Side-chain swaps in a minibinder against a dual OB domain-containing protein

The starting design is a 63-residue helical minibinder that lays its second helix across strands and loops of its target, a dual OB domain-containing protein from Enterobacterales. All structures and binding outcomes here are computed predictions, and none comes from an experiment.

Target sequence: MGKKAFVCLSKSKKPGGYCIAGKLYSSSDGAIGEWVRPLNKSGSICDQDCVYEDHTYAKTIDIIEAEFLKHTPQNFQTENHLIDSTKYWKKIGEYPFNYKDVLKLCDHPTTLWSNNHHSKGGKLDQVTSKEAANYKESLYFIYVDKVIFYTSRWQAEPIKVRGEFTYNNATYNLRVTDIAWINYFEKQAPGVYHENGRFVTVSLALDLHTSDTGTYHYKILAEVM

Starting design: MSEAALRFARAALEHLEEIEREITDSKNPQERDELQDEYGQAETKARARLLELIESGDRDDLR

A model of the two together, with the target as the first chain:
């Protein structure tokens, strides 16, 4: 419902386009508000949606002003908002990119949702559809001391990237959808890569995945800054 | 030669073969994707076990 500004904290790959998310930003005093996940009518963001008038594209840490039509919560993704796809986004600044300032953007969840389930290649990377129905948030921005990237390629398929990190004494191994890291690892040999001290955005995906043991939503490592 | 290092390397390679067979036999695309992630991480572990074996000098006659 009108123009809102947000600090972009995630630009990740999803079926049909991108997932972009950030925290509301007050241009008058720099106050940081709640999460927002802008969406077009198809439920994602395409290049035409996140292009600025100078034909450059929205990226993480940009302070973005966009036109919103309505709040469109969907299950545990209470942050979803429909954009006016007929309006350009406007870059009104960049958030100061240093440890002290970015730390102010962090959330402080006790856990990253339920920790009872994992996929065959993951750690604590799934929640059941029943458990997920009780959540009222789908995005966290946190600081972790280390991220271990595990990269692999099956035959001629695109690189698969998982990120392993510890948060509040629990170890997560999640699929990485951060576009910049995926593009980087496409050019590297598959293997193990260590990164110290990173801010990350984690997301709970809406898509359901059914196996012999149940129906699950995946936790996603959407951004590693 | 370390008998433990040999045992760990053999187990890692056998595990890889098991996962590869499961991938080949699976008809569920989602299950195959999860198995492929598992295979990639197991391959990394197997490589590490083989390097440990080589570095221990247990295979010095193979140089």
């Amino acid at each position: 419902m009108g123009k809102k500004a947000f600090v972009c904290l995630s630009k990740s790959k999803k079926p049909g386009g991108y997932c972009i998310a950030g925290k509301l930003y007050s241009s008058s005093d720099g106050a940081i508000g709640e999460w927002v996940r802008p969406l077009n009518k198809s439920g994602s963001i395409c290049d035409q949606d996140c292009v600025y008038e100078d034909h450059t594209y929205a990226k993480t840490i940009d302070i973005i002003e966009a036109e919103f039509l309505k709040h469109t919560p969907q299950n545990f993704q209470t942050e979803n908002h429909l954009i006016d796809s007929t309006k350009y986004w406007k870059k009104i600044g960049e958030y100061p990119f240093n440890y002290k300032d970015v730390l102010k953007l962090c959330d402080h969840p006790t856990t990253l949702w339920s920790n009872n389930h994992h996929s065959k290649g993951g750690k604590l990377d799934q929640v059941t559809s029943k458990e997920a129905a009780n959540y009222k948030e789908s995005l966290y921005f946190i600081y972790v001391d280390k991220v271990i990237f595990y990269t692999s390629r099956w035959q001629a398929e695109p690189i698969k990237v998982r990120g392993e990190f510890t948060y509040n004494n629990a170890t997560y191994n999640l699929r990485v959808t951060d576009i910049a890291w995926i593009n980087y690892f496409e050019k590297q040999a598959p293997g193990v890569y260590h990164e110290n001290g990173r801010f990350v955005t984690v997301s709970l995906a809406l898509d359901l995945h059914t196996s012999d043991t149940g129906t699950y939503h995946y936790k996603i490592l959407a951004e590693v800054m | 030669m370390s008998e433990a290092a040999l045992r760990f390397a053999r187990a890692a390679l056998e595990h890889l073969e098991e996962i590869e067979r499961e991938i080949t036999d699976s008809k569920n695309p989602q299950e195959r994707d999860e198995l492929q992630d598992e295979y990639g991480q197991a391959e990394t572990k197997a490589r590490a076990r083989l390097l440990e074996l080589i570095e221990s000098g247990d295979r010095d006659d193979l140089r």

At the middle of the interface, binder D33 and D37 form salt bridges with a basic patch made of target K160, R162 and R175. Nearby, binder I23, Q36 and Y39 gather around target W154. The early turns of helix 2 meet target S119, K120, H209, T210 and Y218, while later turns reach target Y150, N173 and V192. Each mutant is made from the working design, meaning the best design so far, and is compared with it. All swaps are in the binder.

1. Q30→Y + Q36→V gives a poorer predicted binder and is dropped. In the working design, Q30 rests against target H209 and hydrogen-bonds to the T210 backbone, while binder Q36 touches target W154 and hydrogen-bonds to K160. The mutant cannot be placed reliably on the target, so its contacts are unknown. Valine has no polar group to offer the lysine, and tyrosine may be too bulky for its site, so either swap could be responsible.

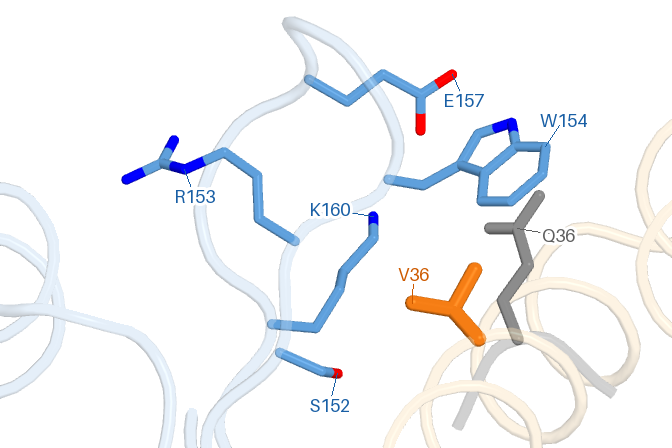
Q36→V beside target W154, E157 and K160, with the old side chain in gray, the new one in orange and target residues in blue. Dashes in these pictures mark polar contacts in a single prediction; a bond that most other predictions lack is treated as absent in the text.

2. D37→E + Q41→M makes a much poorer predicted binder. Binder D37 ordinarily pairs with target R162 and R175. One helical turn later, binder Q41 lies against target Y150 and hydrogen-bonds to N173 and the G121 backbone. No dependable complex emerges for the mutant. Methionine cannot replace the amide's hydrogen bonds, and glutamate may carry its charge too far out to suit the arginines.

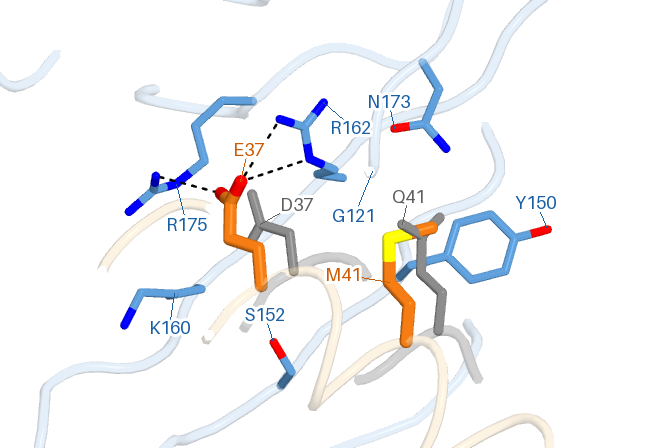
D37→E + Q41→M among target G121, Y150, R162, N173 and R175.

3. With D37→T + E38→K, the design is again a far poorer predicted binder, and its placement is uncertain. Threonine removes the charge that faces target R162 and R175, while the new lysine replaces a glutamate lying against target K120. Both swaps make helix 2 less acidic, which probably suits this basic surface badly.

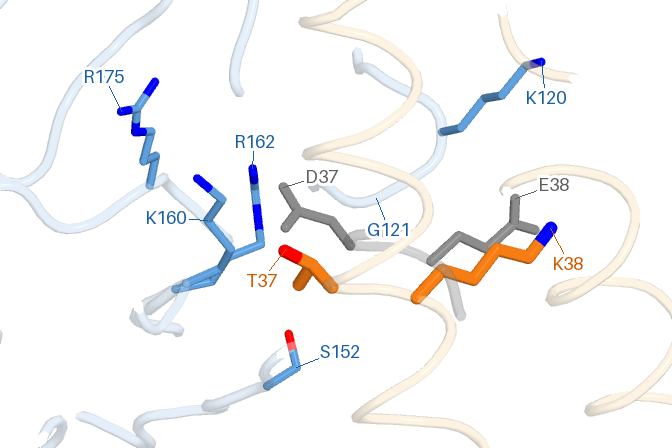
D37→T + E38→K near target K120, K160, R162 and R175.

4. Q30→E + Q41→Y yields a much poorer predicted binder with no trustworthy binding mode. Glutamate keeps the shape of binder Q30 but cannot donate a hydrogen bond, which may matter beside the target T210 backbone. Tyrosine is unlikely to link target G121 and N173 as the smaller glutamine does.

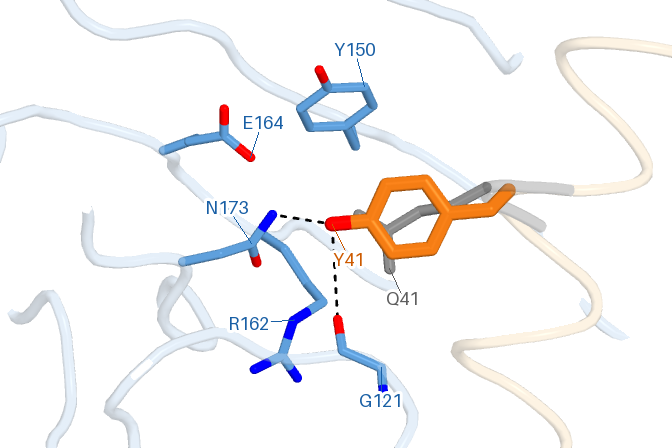
Q41→Y with target G121, Y150, R162, E164 and N173.

5. The mutant Q41→I + A42→V is a far poorer predicted binder, and how it would sit is unresolved. Binder A42 has no lasting contact with the target, so the loss of the glutamine's hydrogen bonds is the more obvious suspect. Adjacent β-branched residues may also weaken helix 2, however, and the two effects cannot be separated.

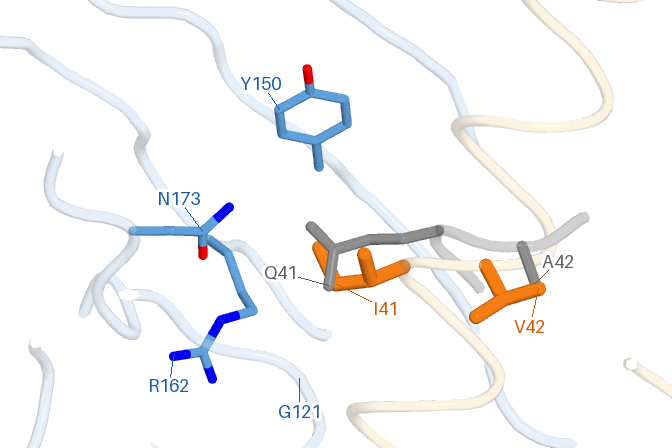
Q41→I + A42→V shown with target G121, Y150, R162 and N173.

6. E34→D + Y39→H leaves predicted binding about level, so the starting design remains the working design. Binder D34 keeps the glutamate's hydrogen bond to target Y218, though it no longer leans on S119. Binder H39 lies against target W154 as the tyrosine does. Both positions seem to accept a smaller side chain of related chemistry.

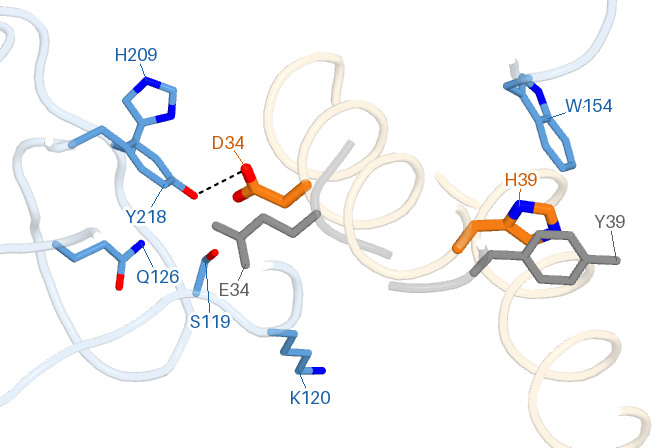
E34→D + Y39→H alongside target S119, K120, W154 and Y218.

7. D33→N + Q41→F produces a much poorer predicted binder that has no reliable position on the target. Asparagine is about the size of binder D33 but lacks the charge for its salt bridges to target K160 and R175. Phenylalanine cannot hydrogen-bond to target G121 or N173. Either loss could account for the drop.

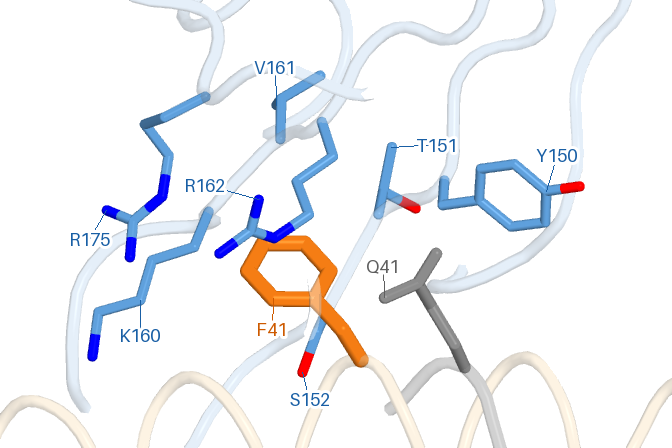
Q41→F with target Y150, S152, K160, R162 and R175.

8. N28→S + E34→A results in a far poorer predicted binder, whose own contacts cannot be read with confidence. Binder N28, in the loop between the helices, only grazes target T210, whereas binder E34 touches target S119 and hydrogen-bonds to Y218. Aspartate keeps that bond in mutant 6 and alanine cannot, which suggests that the carboxylate matters. An effect of the loop swap is not excluded.

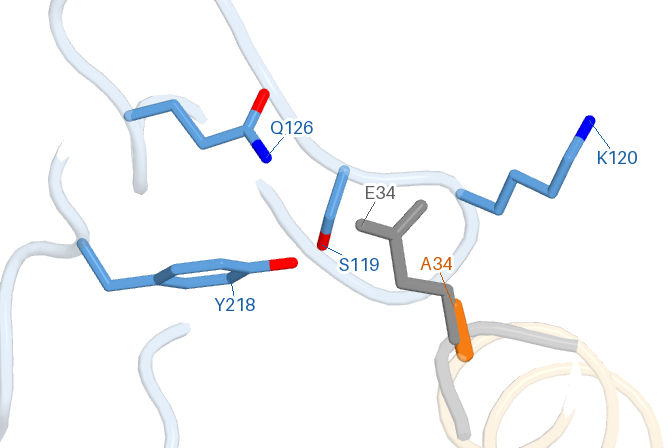
E34→A, with the mutant laid onto the working design's pose, near target S119, K120, Q126 and Y218.

9. E20→R + T44→V gives a better predicted binder, which becomes the working design. Binder position 20, in helix 1, only brushes target W154 with either side chain. Binder T44 touches target V192, and the valine that replaces it also reaches G191. Trading a hydroxyl for a methyl group plausibly suits this small nonpolar patch, although the swap is not tested alone. Elsewhere, binder E34 gains a hydrogen bond to the target K120 backbone.

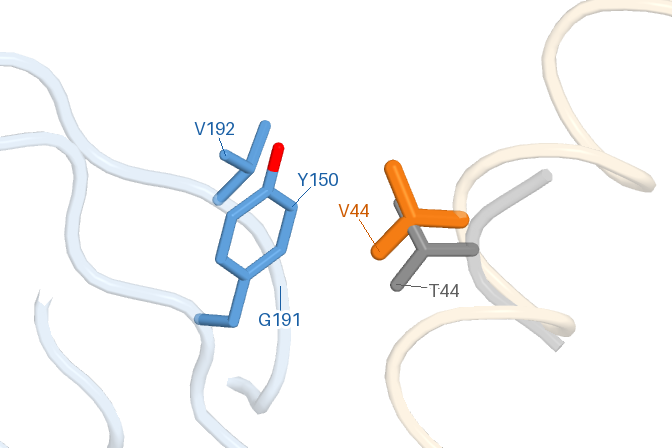
T44→V next to target Y150, G191 and V192.

10. D37→E + E38→D makes a much poorer predicted binder, with no dependable placement. Both swaps conserve charge, lengthening the acid that pairs with target R162 and R175 and shortening the one beside target K120. Net charge alone is therefore not enough. Together with mutant 2, this suggests that the arginines favor the reach of aspartate at binder position 37, though a second swap is present each time.

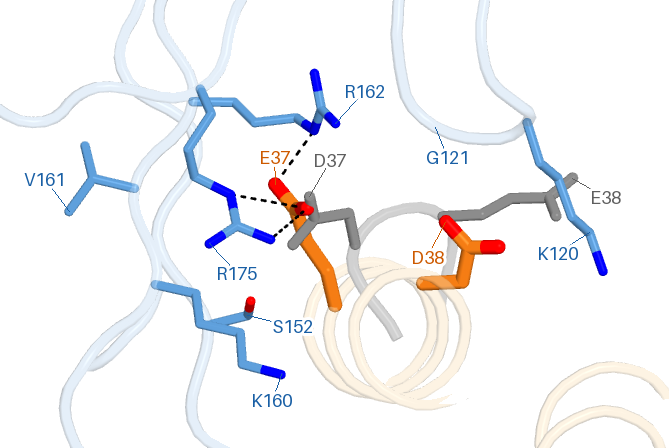
D37→E + E38→D among target K120, G121, K160, R162 and R175.

11. With E31→D + Q36→K, the design is a better predicted binder, and both swaps are carried forward. Binder E31 touches target K120 and sits near the like charge of D212. The shorter aspartate forms a salt bridge with target K120, fits against S211 and D212, and hydrogen-bonds to the D212 backbone, although the acids remain close. Binder K36 gives up the glutamine's hydrogen bond to target K160, but still lies along W154 and K160 and adds a salt bridge to E157. Each swap thus finds an opposite charge, which may explain the gain. Binder E34 also pairs with target K120, while binder Q30 and D37 settle against target T210 and K160, respectively.

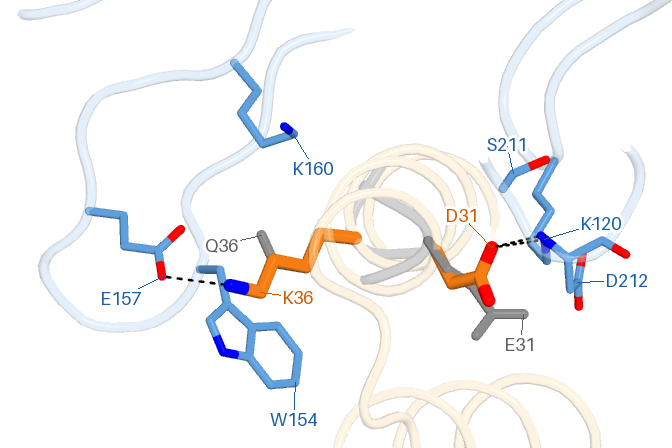
E31→D + Q36→K with target K120, W154, E157, K160, S211 and D212.

12. E38→L + K45→R yields a better predicted binder and is taken into the working design. Binder E38 rests on target K120, whereas leucine only skims K120 and G121, so its contacts offer no clear reason for the gain. Binder K45 has no stable partner, but arginine reaches target Y150 despite the positive K123 nearby. Its flat guanidinium group may suit the aromatic ring. This stretch of helix also engages more fully: binder Q41 meets target R162, binder V44 meets target P190, and binder R47 hydrogen-bonds to that proline's backbone. The credit cannot be divided between the swaps.

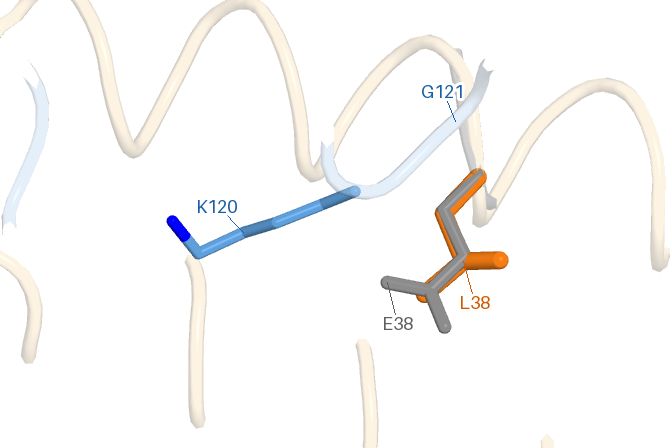
E38→L beside target K120 and G121.

13. The mutant D37→Y + L38→I is a far poorer predicted binder and cannot be positioned with any certainty. In the working design, D37 forms salt bridges with target K160, R162 and R175, while binder L38 makes only glancing contact. Putting a large neutral ring in place of the acid is the likelier cause.

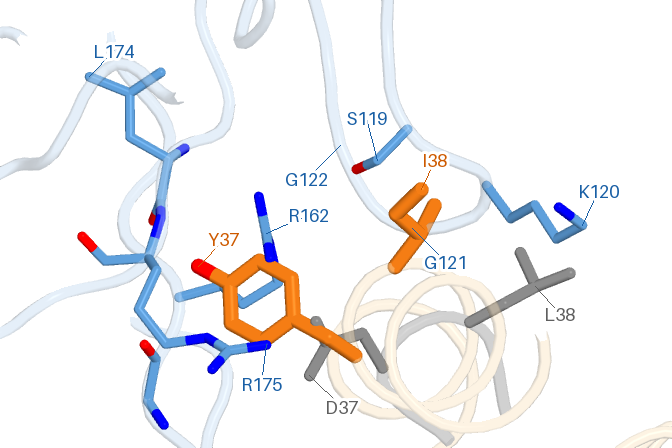
D37→Y + L38→I, with the mutant laid onto the working design's pose, near target K120, G121, R162 and R175.

14. L38→Q + Q41→I gives a poorer predicted binder and is set aside. Binder Q38 makes fuller contact with target K120 than leucine does. Binder I41 still touches target Y150, but loses the contact with R162 and the hydrogen bonds to G121 and N173. Further along, binder V44 and R47 let go of target P190, and binder R45 leaves target Y150. A new hydrogen bond from binder E34 to target Q126 apparently does not compensate. The pattern suggests that binder Q41 helps hold the following turns against the target.

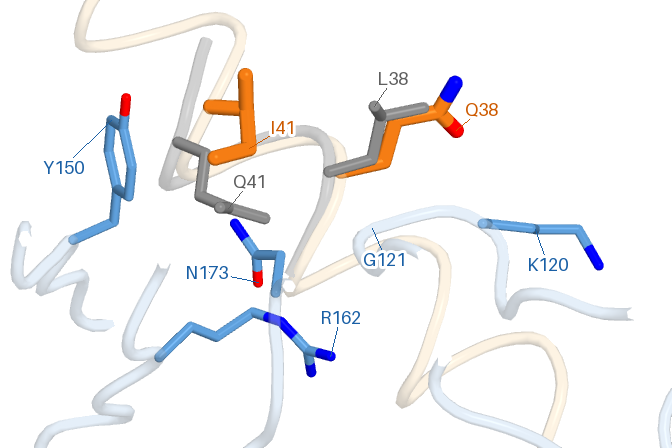
L38→Q + Q41→I among target K120, G121, Y150, R162 and N173.

15. T24→E + R59→E is neither a better nor a poorer predicted binder to any clear degree, and the working design stays. Neither position has a steady target contact before or after, although binder D37 no longer presses against target K160. Extra negative charge away from the interface seems to bring no benefit.

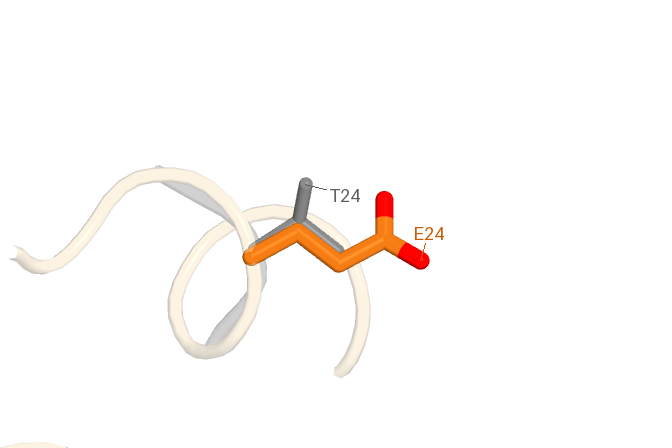
T24→E, with no target residue close enough to be drawn.

16. R20→E + I23→V makes a comparable predicted binder and is not adopted. Binder E20 lies more fully against target W154 than the arginine does, and binder V23 keeps the isoleucine's contact with the same ring. Reversing the position 20 swap at no evident cost hints that T44→V mattered more in mutant 9, though the accompanying swap prevents a firm conclusion.

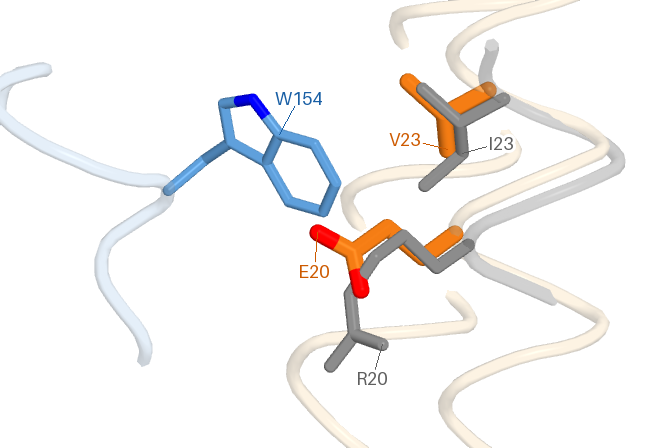
R20→E + I23→V beside target W154.

The best design overall is mutant 12, which carries E20→R + E31→D + Q36→K + E38→L + T44→V + K45→R. It is a far better predicted binder than the starting design, and its interface is modelled with confidence.

Final design: MSEAALRFARAALEHLEEIRREITDSKNPQDRDELKDLYGQAEVRARARLLELIESGDRDDLR

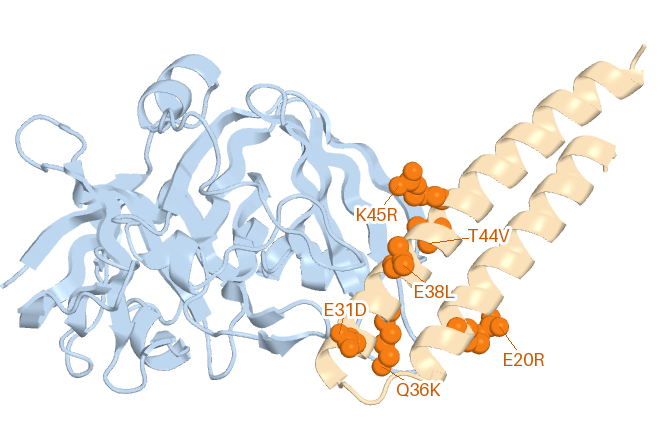
The whole final complex, with the target in pale blue, the binder in pale orange and the side chains that differ from the start as orange spheres.

Against this target, the predictions favor a helix with precisely placed acids. Aspartates at binder positions 33 and 37 meet target K160, R162 and R175. An aspartate at binder position 31 pairs with target K120, and an acid of either length at position 34 reaches target Y218. Glutamine is favored at binder position 41, where its amide links target G121 and N173.

Around this polar center, the favored design has lysine at binder position 36 for target E157, valine at 44 for the target's P190 to V192 patch, and arginine at 45 for target Y150. Binder Q30 holds the target's H209 to S211 segment. Target W154 is covered by a branched nonpolar residue at binder position 23 and a ring at 39, both with some latitude in size. Binder position 38 need not be acidic, and charge at 20, 24 and 59 appears to matter little.

The predictions argue against replacing binder D37, even with glutamate, putting hydrophobic or aromatic residues at 41, or removing the acid at 33 or 34. Because every mutant carries two swaps, these preferences are inferences, best supported at positions 37 and 41, where every replacement tried comes with poorer predicted binding.